# Nanobody design against a Sec20 family protein

The target is a Sec20 family protein from Mesangiospermae.

Target sequence: MDGVTQAVENLKKEWGQAVSQLDENITAIESCGKTGKGTEEANYLPRLNGSAQDALQLLKSLQFQLDLLAQQLPTFDEVQSGQATLKSWDEQYKKLRISLRNANL

Starting nanobody, numbered sequentially along the chain: QVQLQESGGGLVQPGGSLRLSCAASGLTSSISVMSWYRQAPGKERELVATTFLQFDATQYADSVKGRFTISRDNAKNTVSLQMNSLKPEDTAVYYCNLDTVRSLRLYDYWGQGTQVTVSS

Backbone model:
Amino acid sequence: MDGVTQAVENLKKEWGQAVSQLDENITAIESCGKTGKGTEEANYLPRLNGSAQDALQLLKSLQFQLDLLAQQLPTFDEVQSGQATLKSWDEQYKKLRISLRNANL
Amino acid sequence: QVQLQESGGGLVQPGGSLRLSCAASGLTSSISVMSWYRQAPGKERELVATTFLQFDATQYADSVKGRFTISRDNAKNTVSLQMNSLKPEDTAVYYCNLDTVRSLRLYDYWGQGTQVTVSS
Repeated sequence: MDGVTQAVENLKKEWGQAVSQLDENITAIESCGKTGKGTEEANYLPRLNGSAQDALQLLKSLQFQLDLLAQQLPTFDEVQSGQATLKSWDEQYKKLRISLRNANL
Repeated sequence: QVQLQESGGGLVQPGGSLRLSCAASGLTSSISVMSWYRQAPGKERELVATTFLQFDATQYADSVKGRFTISRDNAKNTVSLQMNSLKPEDTAVYYCNLDTVRSLRLYDYWGQGTQVTVSS
């Protein structure tokens, strides 16, 4: 496995971890909104939103990095697969941004 | 902490050449992307060239392809931008940028900028 292919696999792993973290943050923010009774939970919201924003920034950076690396993959089929992954990541990113906004309403 | 220092800017005639350098200190072992951006007065900052520090993966803005070359020296944590066939529209402040990921967090560092002026 060459260095570019290995880096792409690392990016995919990091993407999954960042999405998982963002999903957890969104779920936690939603829970705070539903209970509304715990002042300790309400005091946690700025931290949860900060972590969620950090994950969104990371996702954007991973998209940028994949766009760079995918073009350097050794075969046409791998380049095409990388482009399809980028499109999928863009759709997922948009849905997560909307979910975060809705969790805070 | 990570610090970036640009050098090599200046005044040059159209068609001339300049070589910019960006020295990084305080780097971690994480995968890092170093980029050159530029900003002309009254315009938005735009990406010019980018490279991974760990891989031969580079990209250029369409407006500079064939004229600019980004290169790296990992032993000195230095990235250079060779700018050839310079045009008046290349006039801008050029910034070095480093993006790195550590513990699922993006760290984004910028240099102070170096002025490039191409005048007829």

All structures and binding effects described here are computed predictions, not measurements.

Step 1. Gln59Met, in the binder's CDR2, leaves predicted binding about the same. Both side chains lie against target Leu68, suggesting that this contact does not need the amide. Nearby, binder Phe55 and Ala57 gain contacts near the target's N-terminus, while binder Phe52 loses target Leu68. The starting design remains the parent, the best design so far.

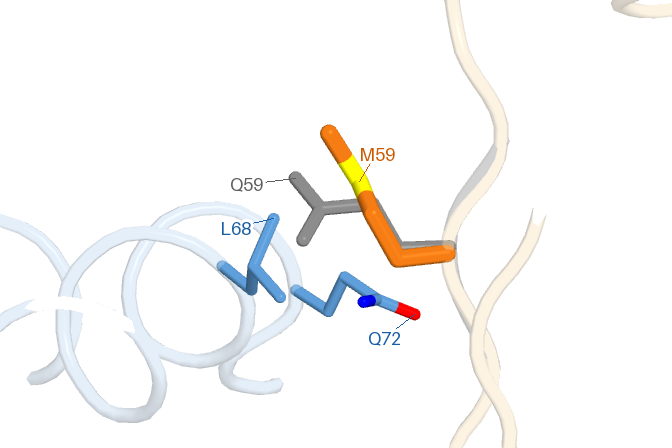
Gln59Met near target Leu68 and Gln72, with the old binder laid onto the new pose, the old side chain gray, the new one orange and target residues blue. Here and below, any dashes link polar atoms that lie close in one sampled model; the text follows the consensus of the predictions, so the two can differ.

Step 2. Leu106Gly, in CDR3, makes the nanobody far less likely to bind, by the model. The leucine rests on target Ser61, whereas the variant cannot be placed reliably. Glycine removes the side chain and loosens the backbone, and either effect could be responsible.

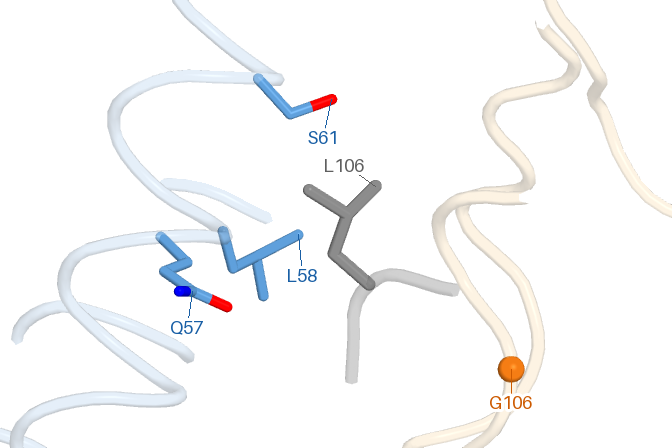
Leu106Gly, overlaid on the parent's pose, with target Gln57, Leu58 and Ser61.

Step 3. With Asp56Asn in CDR2, the modelled chance of binding hardly moves, and the parent stays. Either residue only grazes target Gln72, so the negative charge appears to matter little.

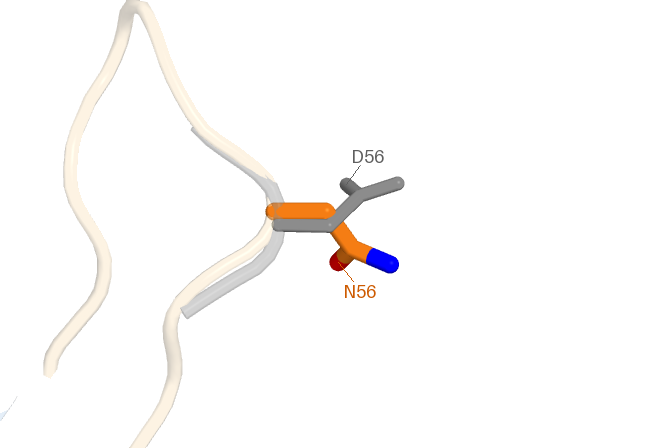
Asp56Asn, with no target residue close enough to draw.

Step 4. Phe52Ser and Gln59Thr, both in CDR2, give a design that the model finds far less likely to bind. In the parent, Phe52 covers target Gln65, Leu68 and Leu69, and binder Gln59 also meets that Leu68. The variant has no dependable pose. Stripping an aromatic ring from two leucines is a plausible cause, but the replacements are not tested separately.

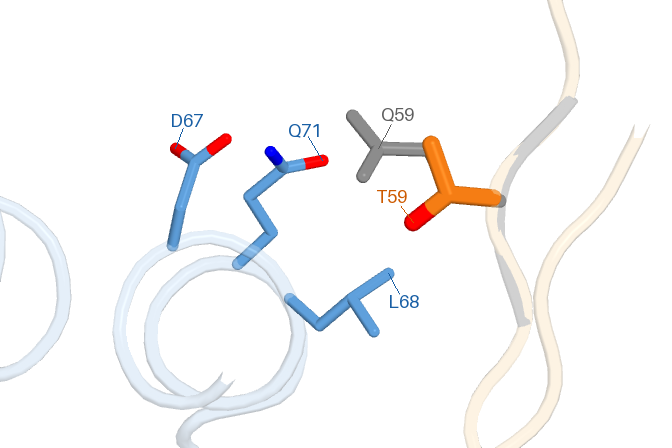
Gln59Thr, overlaid on the parent's pose, with target Asp67, Leu68 and Gln71.

Step 5. After Phe55Lys in CDR2, binding is predicted to be far less likely. The ring lies over target Gly3 and Ala7, whose small size lets a flat group approach the helix closely. A flexible, charged lysine probably suits that surface poorly, and its placement is uncertain.

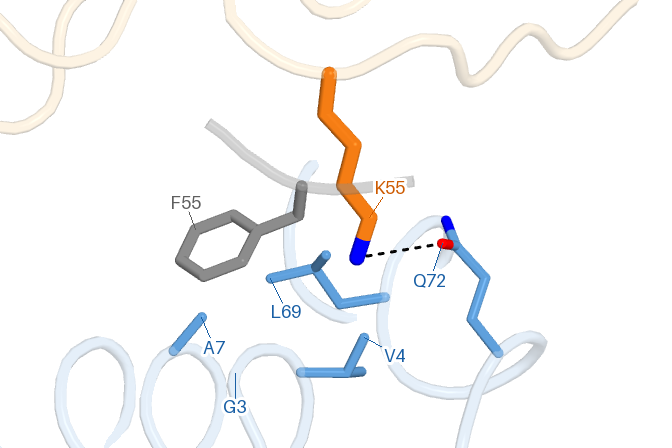
Phe55Lys with target Gly3, Val4, Ala7, Leu69 and Gln72.

Step 6. Val33Met in CDR1 and Phe52Leu in CDR2 together make binding more likely, by the model, and form the new parent. Binder residue 33 shifts from target Gln65 to Phe64, an aromatic partner well suited to methionine. Binder Leu52 keeps target Leu68 and Leu69 but gives up Gln65. Binder Phe55 adds target Val4 and Leu69, binder Ala57 reaches target Leu68, and framework Leu47 leaves target Phe64. The rearranged hydrophobic packing may explain the gain, though neither replacement can be credited alone.

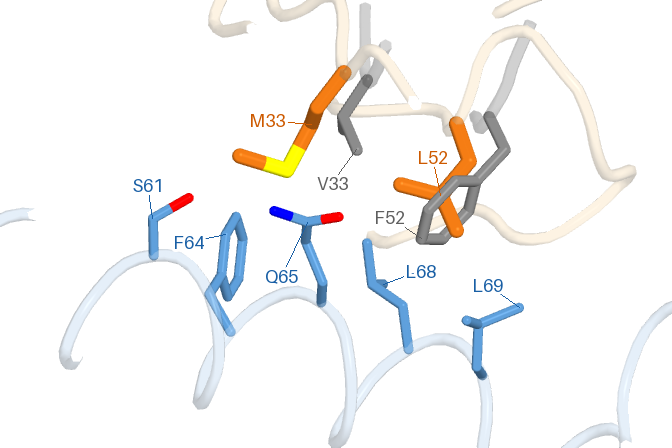
Val33Met and Phe52Leu with target Ser61, Phe64, Gln65, Leu68 and Leu69.

Step 7. Phe55Tyr is about as likely to bind as the parent in the model and is not kept. The ring still covers target Gly3, Ala7 and Leu69, though no longer Val4. CDR3 adds packing against target Gln21 and Asp54, while binder Ile31 loses target Ala7. Set beside the lysine result, this suggests that an aromatic face matters here and a hydroxyl is tolerated.

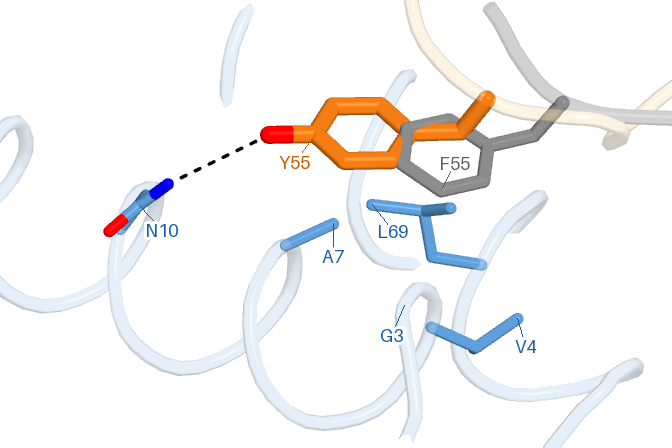
Phe55Tyr with target Gly3, Val4, Ala7, Asn10 and Leu69.

Step 8. Leu104Pro, in CDR3, sharply lowers the predicted likelihood of binding. The leucine touches target Gln17 and Leu58, and with proline no convincing complex emerges. Proline restricts the backbone and lacks an amide hydrogen, so it may distort the loop.

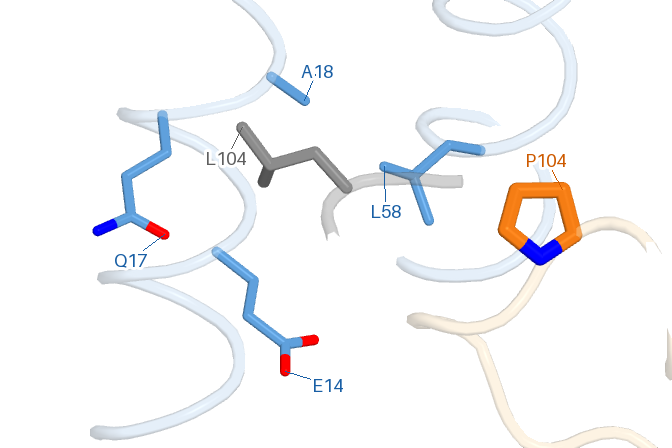
Leu104Pro, overlaid on the parent's pose, with target Glu14, Gln17, Ala18 and Leu58.

Step 9. Pairing Gln59Ile in CDR2 with Arg105His in CDR3 leaves the design far less likely to bind, by the model. The parent's Gln59 lies against target Phe64 and Leu68, and its Arg105 forms a salt bridge with target Asp54. The variant finds no reliable position. A branched isoleucine may fit badly, and a shorter, mostly neutral histidine would struggle to keep the bridge, but their shares are unknown.

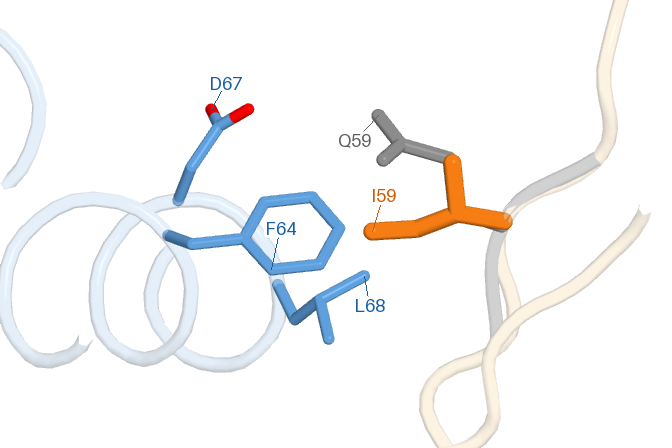
Gln59Ile, overlaid on the parent's pose, with target Phe64, Asp67 and Leu68.

Step 10. Leu52Met with Thr58Asp, both in CDR2, is predicted to be less likely to bind. Methionine retains target Leu68 and Leu69 and adds Gln65, while binder residue 58 only brushes target Leu68 in either form. Binder Met33 and Leu47 gain contacts, and binder Ile31 loses target Ala7. These changes do not clearly explain the decline.

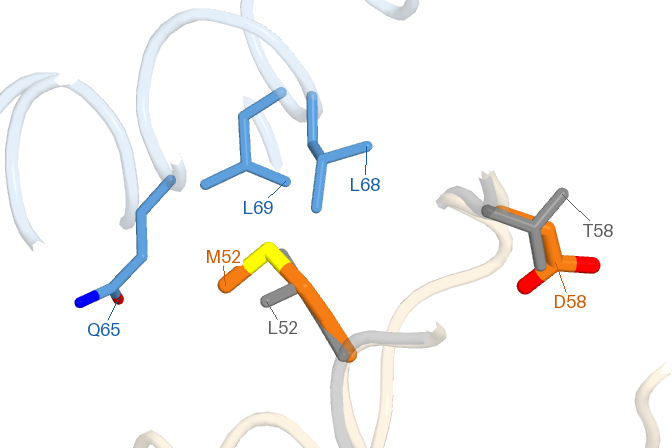
Leu52Met and Thr58Asp with target Gln65, Leu68 and Leu69.

Step 11. Leu52Arg makes binding far less likely in the model. The parent's packing against target Leu68 and Leu69 gives way to an uncertain pose, probably because these hydrophobic side chains offer nothing to compensate for burying a charge.

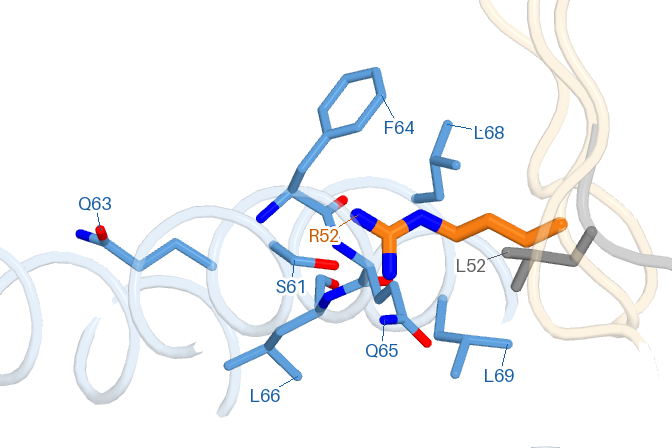
Leu52Arg, overlaid on the parent's pose, with target residues including Phe64, Gln65, Leu68 and Leu69.

Step 12. With Arg105Ser, the model rates the nanobody less likely to bind. The salt bridge to target Asp54 disappears, and serine only skims target Leu58. In this parent, arginine's charge or reach seems useful.

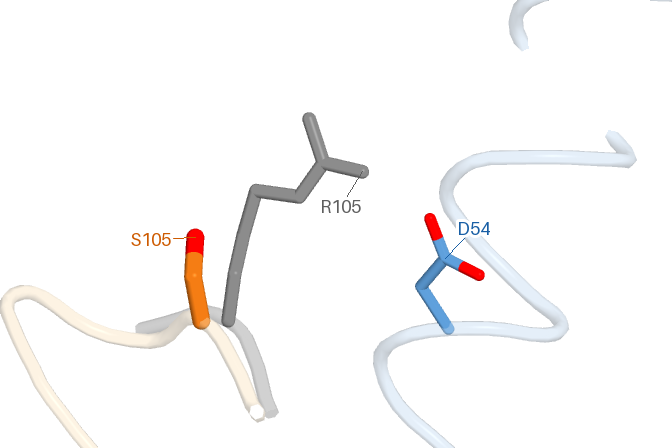
Arg105Ser with target Asp54.

Step 13. Leu104Ala and Asp108Asn, both in CDR3, raise the predicted likelihood of binding and are carried forward. Binder Ala104 keeps target Gln17, releases Leu58 and makes a backbone hydrogen bond to target Glu14, perhaps because a smaller side chain lets the loop settle closer. Binder residue 108 has no consistent contact before or after. Binder Ile31 moves from target Ala7 to Leu11, and binder Met33 and Leu47 gain target Gln65 and Phe64, respectively. The salt bridge from binder Arg105 is lost, so it appears dispensable in this arrangement.

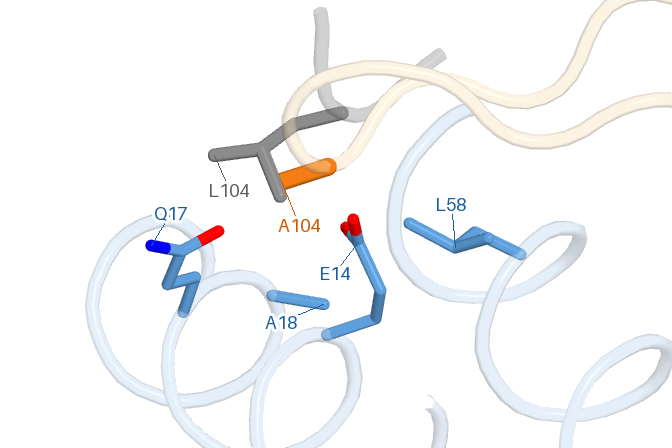
Leu104Ala with target Glu14, Gln17, Ala18 and Leu58.

Step 14. Ser32Ala, in CDR1, is more likely to bind, by the model, and becomes the parent. Serine has no lasting contact with the target, and alanine only just reaches target Gln65. So light a touch does not explain the gain; an effect on loop shape is possible.

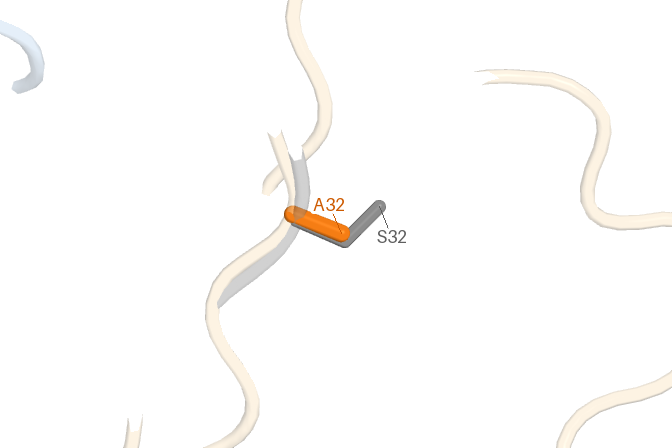
Ser32Ala, with no target residue close enough to draw.

Step 15. Leu52Pro makes predicted binding far less likely. In this parent the leucine spans target Gln65, Leu68 and Leu69, of which proline keeps only Leu68. Binder Met33 also picks up that leucine. Reduced coverage and a constrained CDR2 backbone may both contribute to the loss.

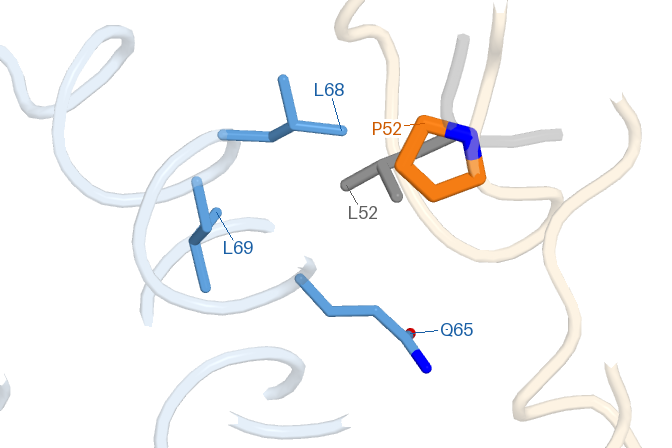
Leu52Pro with target Gln65, Leu68 and Leu69.

Step 16. Leu52Phe restores the starting residue, and the model finds the design more likely to bind, so it is kept. Both side chains meet target Gln65, Leu68 and Leu69, but the larger ring probably fills the space better. Binder Ile31 also regains target Ala7. This hints that Val33Met drives the gain in step 6, although the surrounding sequence now differs.

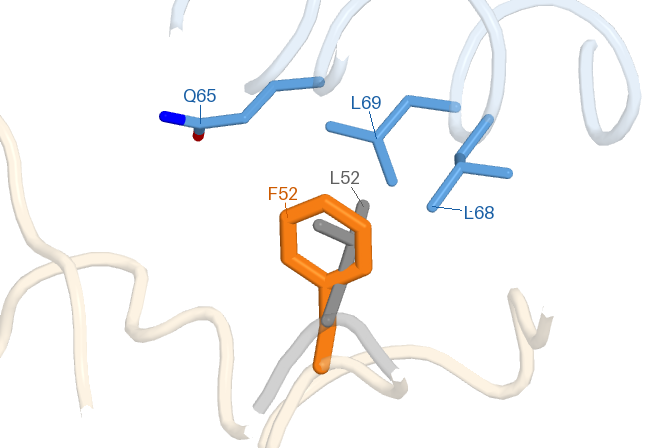
Leu52Phe with target Gln65, Leu68 and Leu69.

Step 17. Ala104Leu, another return to a starting residue, is less likely to bind by prediction. Leucine regains target Leu58 but loses Ala18 and the backbone hydrogen bond to Glu14. Binder Ser103 loses its own bond to that glutamate, and binder Val101 leaves target Glu14 and Leu62. Because binder Asn108 stays in place, this step isolates the value of alanine, which seems to help seat the neighbouring loop residues.

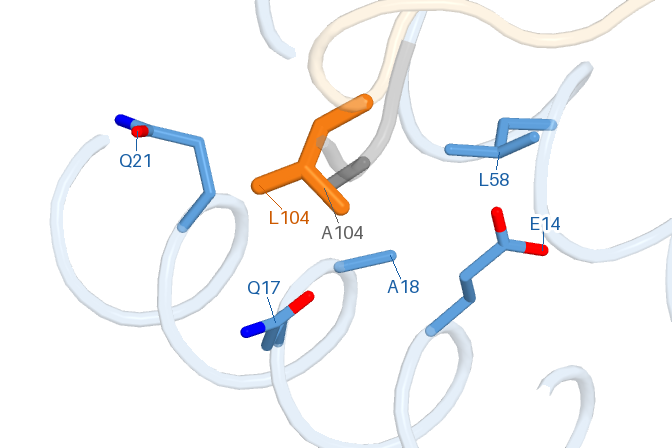
Ala104Leu with target Glu14, Gln17, Ala18, Gln21 and Leu58.

Step 18. Ser103His, in CDR3, leaves the modelled likelihood of binding essentially unchanged, and the parent stands. Both residues hydrogen-bond to target Glu14 through the backbone, which may be why the side chain matters little.

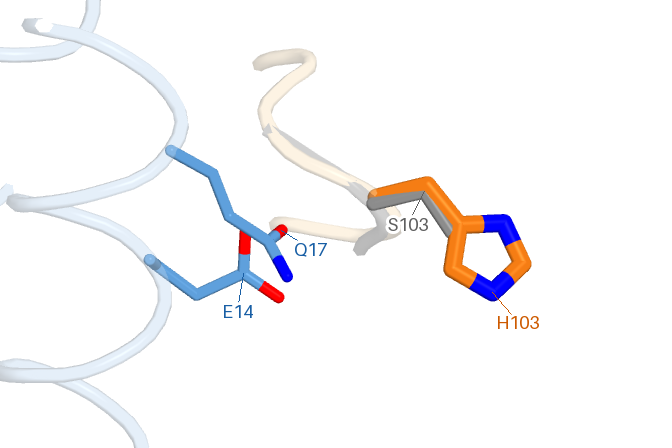
Ser103His with target Glu14 and Gln17.

Step 19. Thr50Asn, in CDR2, yields a design less likely to bind, by the model. The residue's contact moves from target Phe64 to Leu68, and binder Asp99 gains a hydrogen bond to target Ser61. Threonine's methyl group may suit the aromatic ring better than a polar amide does, and the new bond apparently does not compensate.

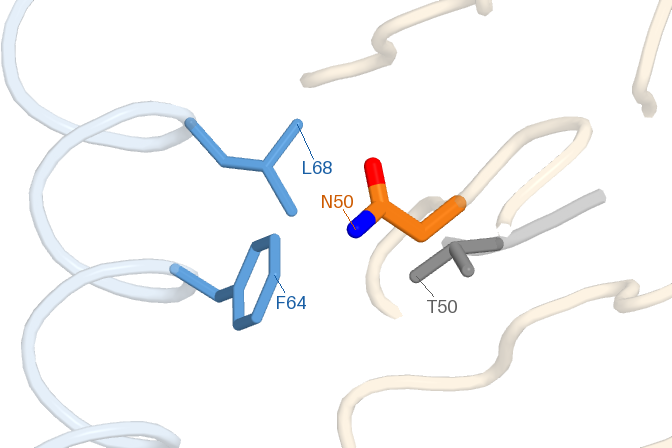
Thr50Asn with target Phe64 and Leu68.

The best design is the one from step 16, which carries Ser32Ala, Val33Met, Leu104Ala and Asp108Asn. By the model, it is far more likely to bind than the start, and its interface is predicted with confidence.

Final nanobody: QVQLQESGGGLVQPGGSLRLSCAASGLTSSIAMMSWYRQAPGKERELVATTFLQFDATQYADSVKGRFTISRDNAKNTVSLQMNSLKPEDTAVYYCNLDTVRSARLYNYWGQGTQVTVSS

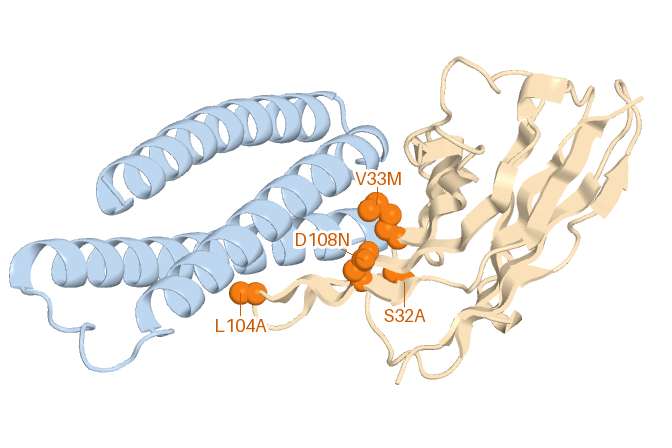
The final complex, with the target pale blue, the binder pale orange and side chains that differ from the start as orange spheres.

The predictions favor a binder that covers the helical patch of target Phe64, Gln65, Leu68 and Leu69 with largely hydrophobic side chains. On the binder, this means phenylalanine at 52, with leucine second best, supported by Met33, Thr50, Ala57 and Gln59. Binder position 55 calls for an aromatic ring, phenylalanine or tyrosine, over target Gly3 and Ala7. Alanine is preferred to serine at binder position 32, for reasons the contacts leave open.

In CDR3, the predictions favor a small alanine at 104, with the backbone of 103 and 104 bonding to target Glu14. Binder Val101 and Leu106 supply packing around target Leu58, Ser61 and Leu62. The replacements to avoid, by the model, are positive charges at binder positions 52 and 55, proline at 52 or 104, glycine at 106 and asparagine at 50. Serine at binder position 105 is also unfavorable where arginine bridges to target Asp54, although the best design does without that bridge.